# A helical minibinder at the cysteine loop of a ferredoxin domain

A cysteine, set in a loop rich in serines and other cysteines, is the signature residue of this site on a 2Fe-2S ferredoxin-type domain-containing protein from Myxococcales. Beside the loop lie the target's terminal tyrosine and a helix bearing both acidic and small nonpolar side chains. All structures here are modelled, so every effect on binding is a prediction, not a measurement.

Target: MPEITFESSDGSQKKTVNAPEGGALADLCDDHAAPIPFSCRSASCATCHIEVIEGADALLPPEEEELDVLDAVCSKPPKYRLACCAKLRAGAGKVIVRAQNEY

Starting binder, 82 residues: SLSPKEVERISEKALNEMIREIKKAKTQDERRNVFQKYMKILHLLFMKVKSKRAREIIERYMKKIFKHTKKTLKRIRKRENN

Computed backbone of the complex, before any changes:
């Protein structure tokens, strides 16, 4: 089943979503109250910084704006992404991501 | 609740402090820490305010912090190559 698990930074909260159609991670988080913090949602603040624990290939590759923000926090794809920019491929396998910020 | 004018004053203070602190940082880890510190301050403010106008102000200052950080990193890398 194509599913994505969102974990809080300390692992205490987890939300698993069945997402056969894929979609923007920000939309999935909003629709299911996932434990990933957001502010700007426009690739500037890094609040939504995540580590990809499993299934990095299931996320569409990052664009230049995302790469610039990741650079500011000393992070590199595919292991690290911004949830506000990341999109899940349709029919993707199992994906696990974990928030890097605690708010 | 904070007015947009108060939000702007707080956000501008955060930006000015960030500019001073990132200038003093000597390693990329320190620069990342300064960037993250001030983004956290603005994020917490963002979560406390409810008005769209106040949140848009905070987002503008988040972009200013990011742009300054990007320029700082670019300057440092250029200097290190010389």
């Amino acid at each position: 089943m194509p599913e994505i698990t969102f974990e809080s930074s300390d692992g205490s909260q987890k939300k698993t979503v069945n997402a056969p159609e894929g979609g923007a991670l920000a939309d999935l988080c909003d629709d299911h109250a996932a434990p990933i913090p957001f502010s700007c949602r426009s690739a500037s603040c890094a609040t939504c910084h995540i580590e990809v624990i499993e299934g990095a290939d299931a996320l569409l590759p990052p664009e230049e704006e995302e790469l610039d923000v990741l650079d500011a926090v000393c992070s590199k794809p595919p292991k690290y992404r911004l949830a506000c920019c990341a999109k899940l491929r349709a029919g993707a396998g199992k994906v696990i991501v974990r928030a890097q910020n605690e708010y | 609740s904070l007015s947009p004018k108060e939000v702007e004053r707080i956000s501008e203070k955060a930006l000015n402090e960030m500019i001073r602190e990132i200038k003093k940082a000597k390693t990329q880890d320190e620069r990342r820490n300064v960037f993250q510190k001030y983004m956290k301050i603005l994020h917490l403010l963002f979560m406390k305010v409810k008005s769209k106008r106040a949140r848009e102000i905070i987002e503008r200052y988040m972009k200013k912090i990011f742009k300054h950080t990007k320029k700082t990193l670019k300057r440092i890398r250029k200097r290190e190559n010389n």

That cysteine is target Cys45, and binder Met39 and Met62 rest against it. The binder's second helix reaches from target Val73 to Tyr103, while its third runs from the loop along the acidic helix. Each variant is built on the running best and compared with it, and every swap is in the binder.

## The loop and its flanks

Swapping in p.Glu59Asn and p.Phe66Lys, both in helix 3, is predicted to give a stronger binder. Phe66 lies against target Ser44, Asp68 and Val69. Lysine keeps the Ser44 and Val69 contacts, forms a salt bridge with target Glu65, and hydrogen-bonds to the backbone of Ala43 and Glu65. Asn59 settles against target Cys40, which glutamate only grazes, and binder Thr69 gains contact with target Ala72. An amine plausibly suits this oxygen-rich spot better than a ring, although neither swap is tested alone. The pair becomes the running best.

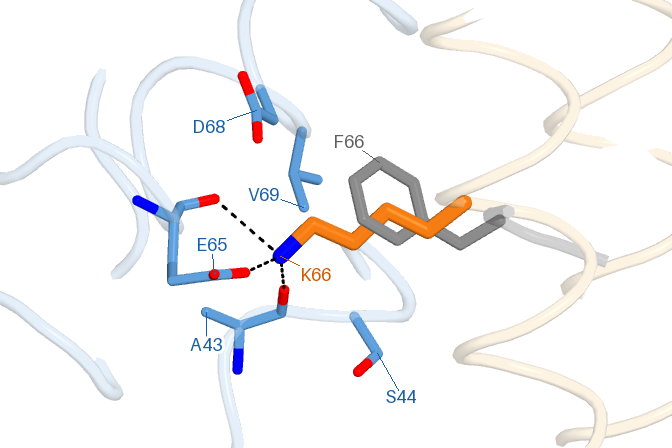
The p.Phe66Lys swap, old side chain gray and new one orange, with target Ala43, Ser44, Glu65, Asp68 and Val69 in blue. Dashes in these pictures mark polar contacts in a single prediction; only those that persist from model to model count as bonds in the text.

With p.His43Ile in helix 2, predicted affinity falls sharply. His43 hydrogen-bonds to target Ser39 and sits against Ser39, Thr47 and Tyr103. Isoleucine has no polar side-chain atoms and retains only the packing with Ser39. Binder Lys40, Phe46 and Asn59 also lose contacts, suggesting that histidine helps seat the surrounding interface. His43 stays.

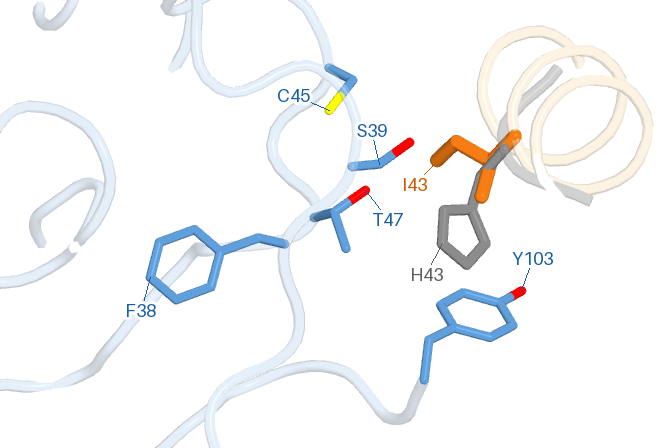
The p.His43Ile swap beside target Phe38, Ser39, Cys45, Thr47 and Tyr103.

Together, p.Met39Leu in helix 2 and p.Asn59Ser in helix 3 make modelled binding far worse. Met39 and Asn59 cover target Cys45 and Cys40, respectively, but the variant cannot be placed reliably on the target. Shorter side chains may fail to reach the cysteines, though the two effects cannot be separated. Neither is kept.

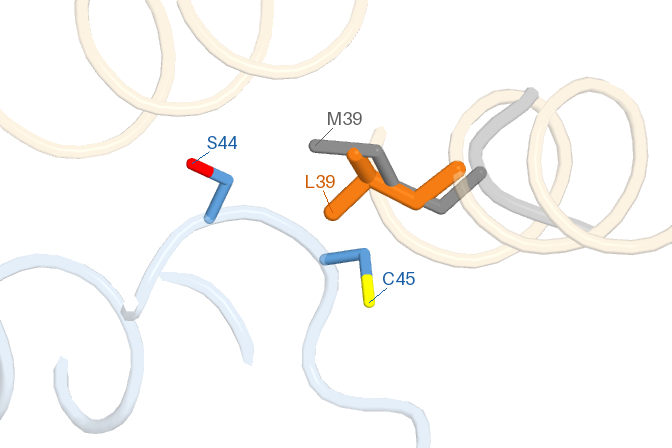
The p.Met39Leu swap, overlaid on the earlier pose, near target Ser44 and Cys45.

## The nonpolar patch and the terminal tyrosine

Introducing p.Phe35Asn in helix 2 is expected to leave a much weaker binder. Phe35 covers target Ala72 and Val73, and with asparagine no dependable binding arrangement emerges. A small polar amide is probably a poor partner for these methyl-bearing residues, and the phenylalanine remains.

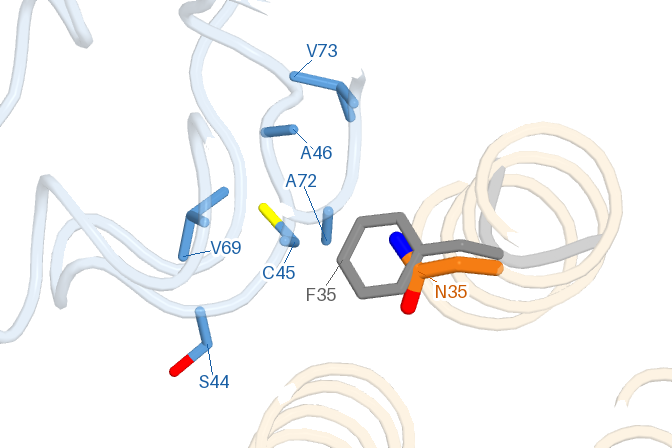
The p.Phe35Asn swap, overlaid on the earlier pose, facing target Cys45, Val69, Ala72 and Val73.

In the event of p.Lys40Tyr, also in helix 2, computed affinity drops steeply. Lys40 lies against target Tyr103, whereas the variant's position is uncertain. A flexible chain may fit beside that ring more readily than a second ring does, but no new contacts are available to confirm this. The swap is dropped.

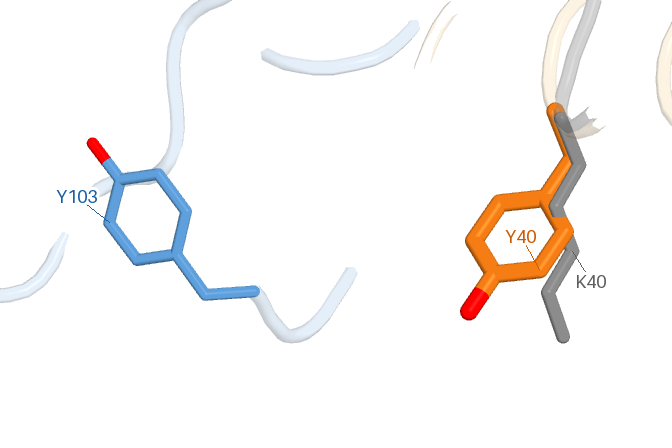
The p.Lys40Tyr swap next to target Tyr103.

Combining p.His43Asp in helix 2 with p.Lys63Val and p.Lys70Met in helix 3 makes predicted binding much poorer. In the running best, His43 bonds to target Ser39, Lys63 skims target Ser42 and Ser44, and Lys70 pairs with target Asp68. The variant finds no convincing fit and is discarded. Removing two positive charges while adding a negative one probably suits this acidic site badly.

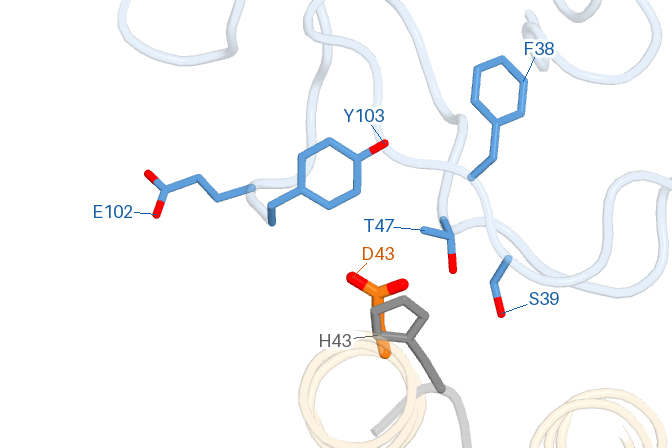
The p.His43Asp swap among target Phe38, Ser39, Thr47, Glu102 and Tyr103.

Swapping in p.Met18Phe, p.Gln36Leu and p.Lys63Arg, in helices 1, 2 and 3 respectively, is predicted to strengthen binding. Position 18 has no lasting target contact with either residue. Leu36 touches target Val73 as glutamine does, and Arg63, like lysine, only brushes target Ser42 and Ser44. Binder Lys66 gains packing against target Ala43. Leucine may be the better match for a nonpolar valine, but the contacts change too little to assign credit. All three enter the running best.

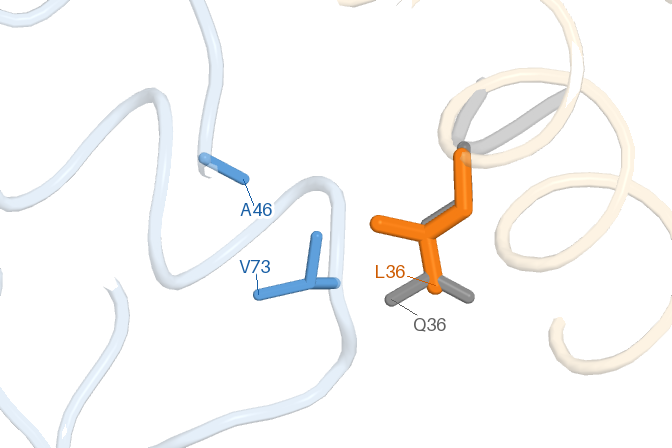
The p.Gln36Leu swap beside target Ala46 and Val73.

## The acidic helix and the adjoining loop

With p.Phe35Leu in helix 2 and p.Lys70Glu and p.Leu73Met in helix 3, affinity is expected to decrease greatly. Beforehand, Phe35 covers target Ala72 and Val73, Lys70 bridges to target Glu64 and Asp68, and Leu73 meets target Asp71. Afterward the complex has no trustworthy geometry. Charge repulsion at position 70 and reduced nonpolar cover at 35 are both plausible causes. None is retained.

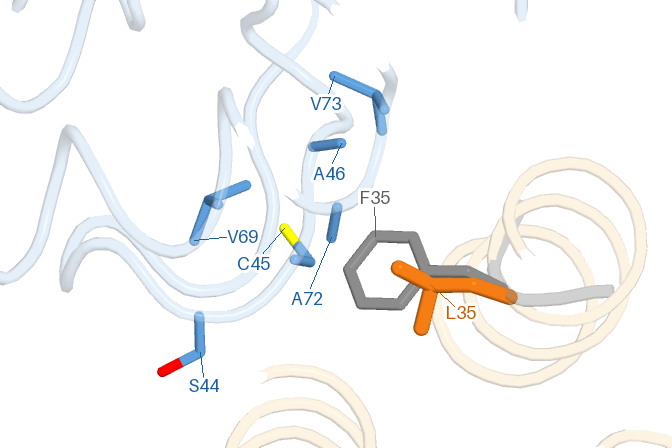
The p.Phe35Leu swap, superimposed on the earlier pose, near target Cys45, Val69, Ala72 and Val73.

The helix 3 swaps p.Asn59Ser, p.Arg63His and p.Lys66Glu make modelled binding worse. Ser59 scarcely reaches target Cys40, and His63 only grazes target Ser44. Glu66 still touches target Ser44 and Val69, but it cannot donate lysine's hydrogen bonds to the backbone, and it brings a negative charge near target Asp68. Binder Lys70 also loses its bridge to target Glu64. These losses seem to outweigh a contact gained between binder Met62 and target Ser39. The running best stands.

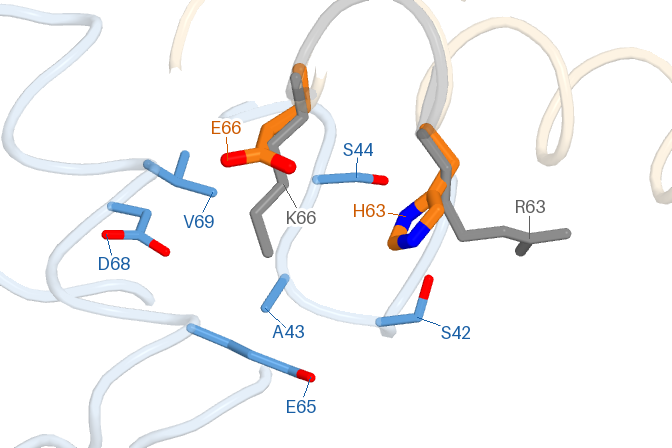
The p.Lys66Glu and p.Arg63His swaps with target Ser42, Ala43, Ser44, Glu65, Asp68 and Val69.

Introducing p.Asn59Val alone is predicted to yield a stronger binder. Both side chains sit against target Cys40. Elsewhere, binder Met62 picks up target Ser44, while binder Lys66 gives up packing against target Ala43 but keeps its hydrogen bond there. A compact nonpolar group probably complements the cysteine better than an amide does. Val59 is carried forward.

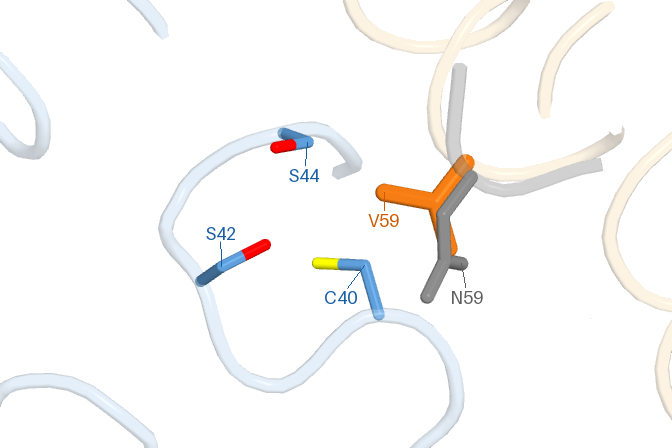
The p.Asn59Val swap beside target Cys40, Ser42 and Ser44.

## The face of helix 2

In the event of p.Arg32Tyr and p.Leu44Ile, computed affinity falls a long way. Tyr32 preserves packing against target Val73 and Cys74 but lacks arginine's hydrogen bond to the Val73 backbone, and binder Leu36 loses that valine. Binder position 44 makes no steady contact either way. The missing bond is a reasonable explanation, although β-branched isoleucine could also disturb the helix. Both swaps are set aside.

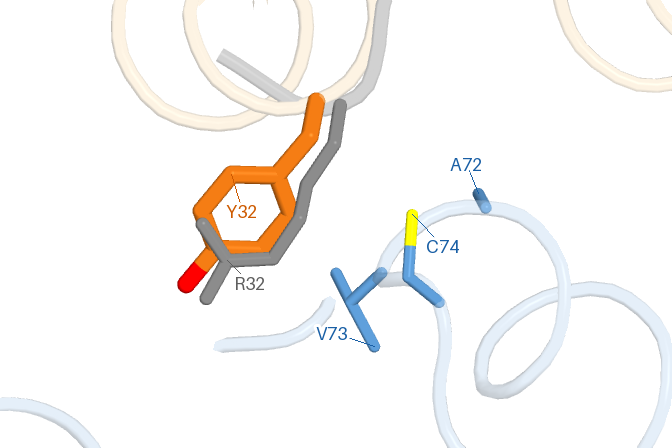
The p.Arg32Tyr swap against target Ala72, Val73 and Cys74.

Joining p.Phe35Met and p.Leu36Ala with p.Lys70Pro in helix 3 makes predicted binding far worse. The original residues cover target Ala72 and Val73 and pair with target Glu64 and Asp68, while the variant has no well-defined placement. The smaller side chains likely thin the nonpolar cover, and proline removes a charge and may kink its helix. The running best is unchanged.

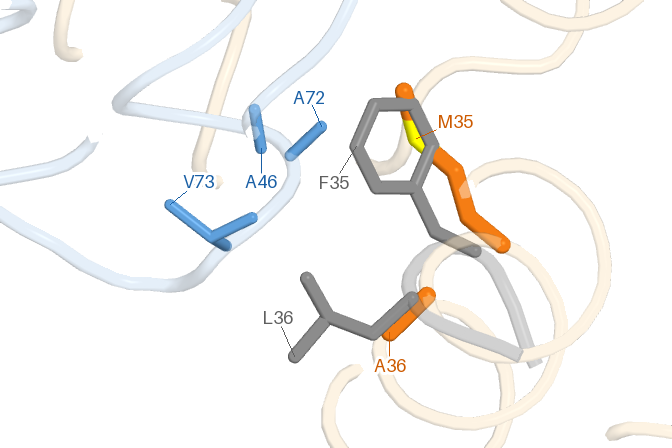
The p.Phe35Met and p.Leu36Ala swaps, overlaid on the earlier pose, with target Ala46, Ala72 and Val73.

Swapping in p.Met39Phe is expected to leave a far weaker binder. The ring keeps methionine's contact with target Cys45 and adds Ser44, so the contacts alone do not explain the result. Since the earlier leucine variant also fares badly, albeit with a second swap, this spot may need a slender, flexible chain. Met39 stays.

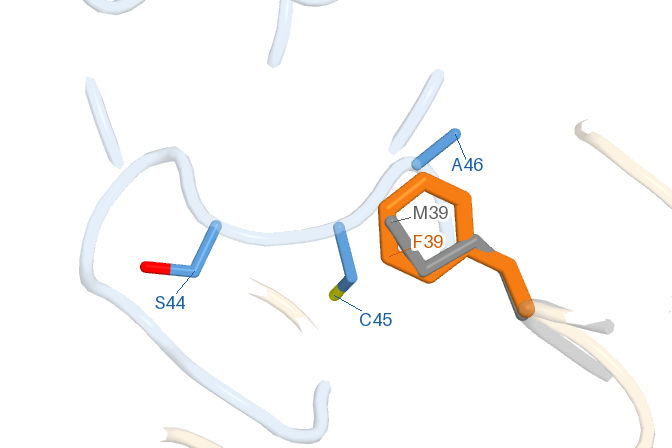
The p.Met39Phe swap over target Ser44, Cys45 and Ala46.

## Polar contacts across both helices

With p.His43Phe and p.Lys66Leu, modelled affinity decreases sharply. Phe43 touches target Ser39, Thr47 and Tyr103 as histidine does, but without the hydrogen bond. Leu66 meets target Ser44 and Val69 but forfeits the backbone bonds and the Glu65 salt bridge. Because packing largely survives, the lost polar bonds are the likely cause. Neither swap is adopted.

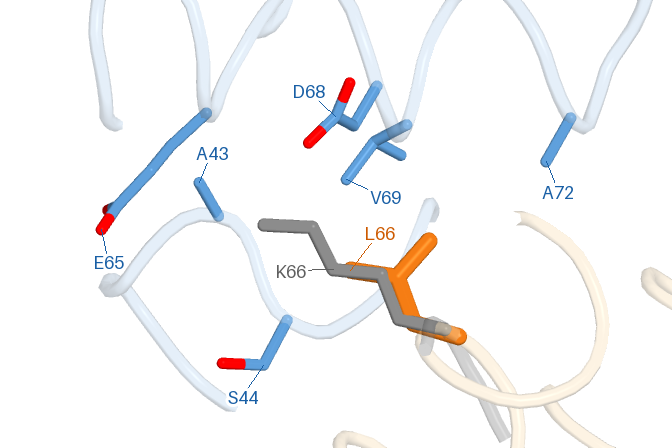
The p.Lys66Leu swap among target Ala43, Ser44, Glu65, Asp68, Val69 and Ala72.

The pair p.His43Leu and p.Arg77Tyr makes computed binding much worse. His43 bonds to target Ser39, and Arg77, late in helix 3, pairs with target Asp71. The variant cannot be positioned with confidence, perhaps because leucine cannot supply the hydrogen bond nor tyrosine the salt bridge. The original residues remain.

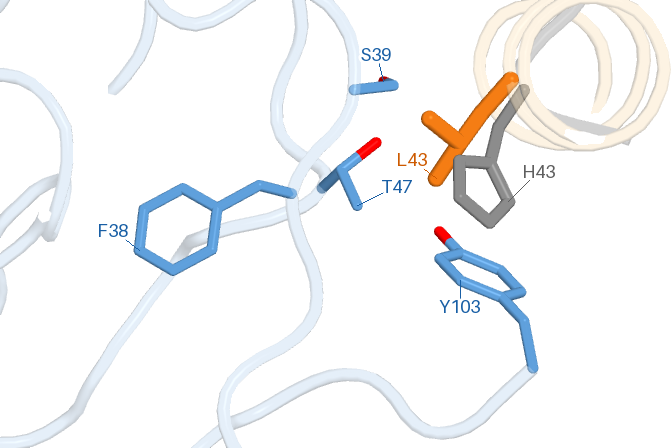
The p.His43Leu swap, superimposed on the earlier pose, near target Phe38, Ser39, Thr47 and Tyr103.

Introducing p.Arg32Tyr, p.Lys66His and p.Leu73Asn is predicted to weaken binding greatly. In the running best, Arg32 and Lys66 both hydrogen-bond to the target backbone, and Leu73 leans on target Asp71. No reliable complex emerges for the variant, which is dropped. Losing two long, positively charged donors may be responsible, though no single swap can be blamed.

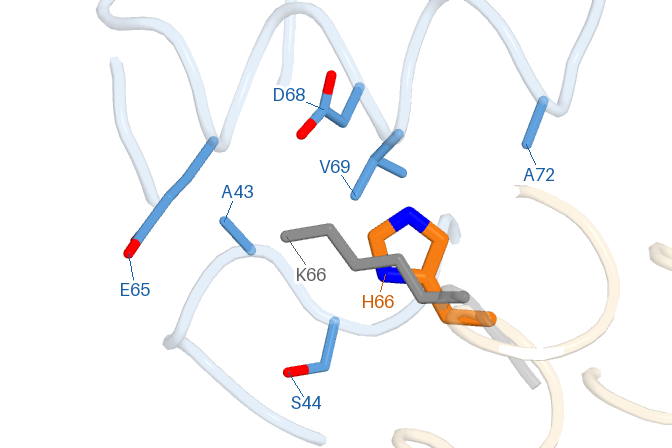
The p.Lys66His swap with target Ala43, Ser44, Glu65, Asp68, Val69 and Ala72.

In the event of p.Leu44Glu, p.Lys70Ala and p.Arg77Glu, affinity is expected to decrease. Binder position 44 still has no steady partner. Ala70 loses the bridges to target Glu64 and Asp68, hardly reaching the latter, and Glu77 gives up target Asp71. Binder Lys66 gains contact with Asp68, but this apparently cannot offset the poorer charge match. The swaps are not kept.

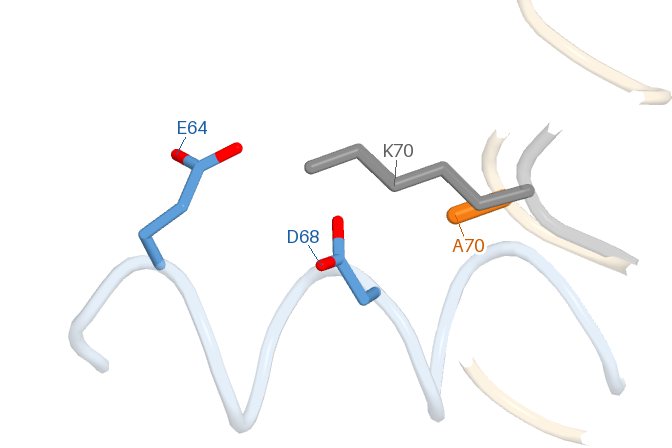
The p.Lys70Ala swap opposite target Glu64 and Asp68.

## The whole interface

The best design overall is the p.Asn59Val variant. It differs from the start by p.Met18Phe, p.Gln36Leu, p.Glu59Val, p.Lys63Arg and p.Phe66Lys, and it is predicted to bind far better, through a confidently modelled interface.

Final binder: SLSPKEVERISEKALNEFIREIKKAKTQDERRNVFLKYMKILHLLFMKVKSKRAREIIVRYMRKIKKHTKKTLKRIRKRENN

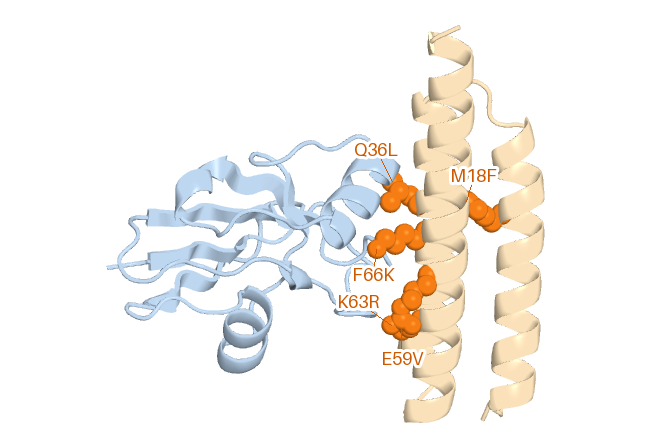
The final complex, target pale blue and binder pale orange, with side chains that differ from the start as orange spheres.

The predictions favor nonpolar side chains over the target's cysteines: binder Val59 on Cys40, and Met39 with the unvaried Met62 on Cys45. The patch at target Ala72 and Val73 suits binder Phe35, accompanied by Leu36, whose separate contribution is untested.

Around these contacts, the predictions favor specific polar partners. Binder His43 bonds to target Ser39, Arg32 to the target backbone at Val73, and Lys66 to the target backbone at Ala43 and Glu65. Long cationic side chains at binder positions 66, 70 and 77 match target Glu65, the Glu64 and Asp68 pair, and Asp71, respectively.

On the evidence of single swaps, the residues to avoid in the binder are asparagine at 35, phenylalanine at 39, tyrosine at 40 and isoleucine at 43. The combined swaps argue, less directly, against placing carboxylates opposite the acidic helix or trading a hydrogen bond for packing alone.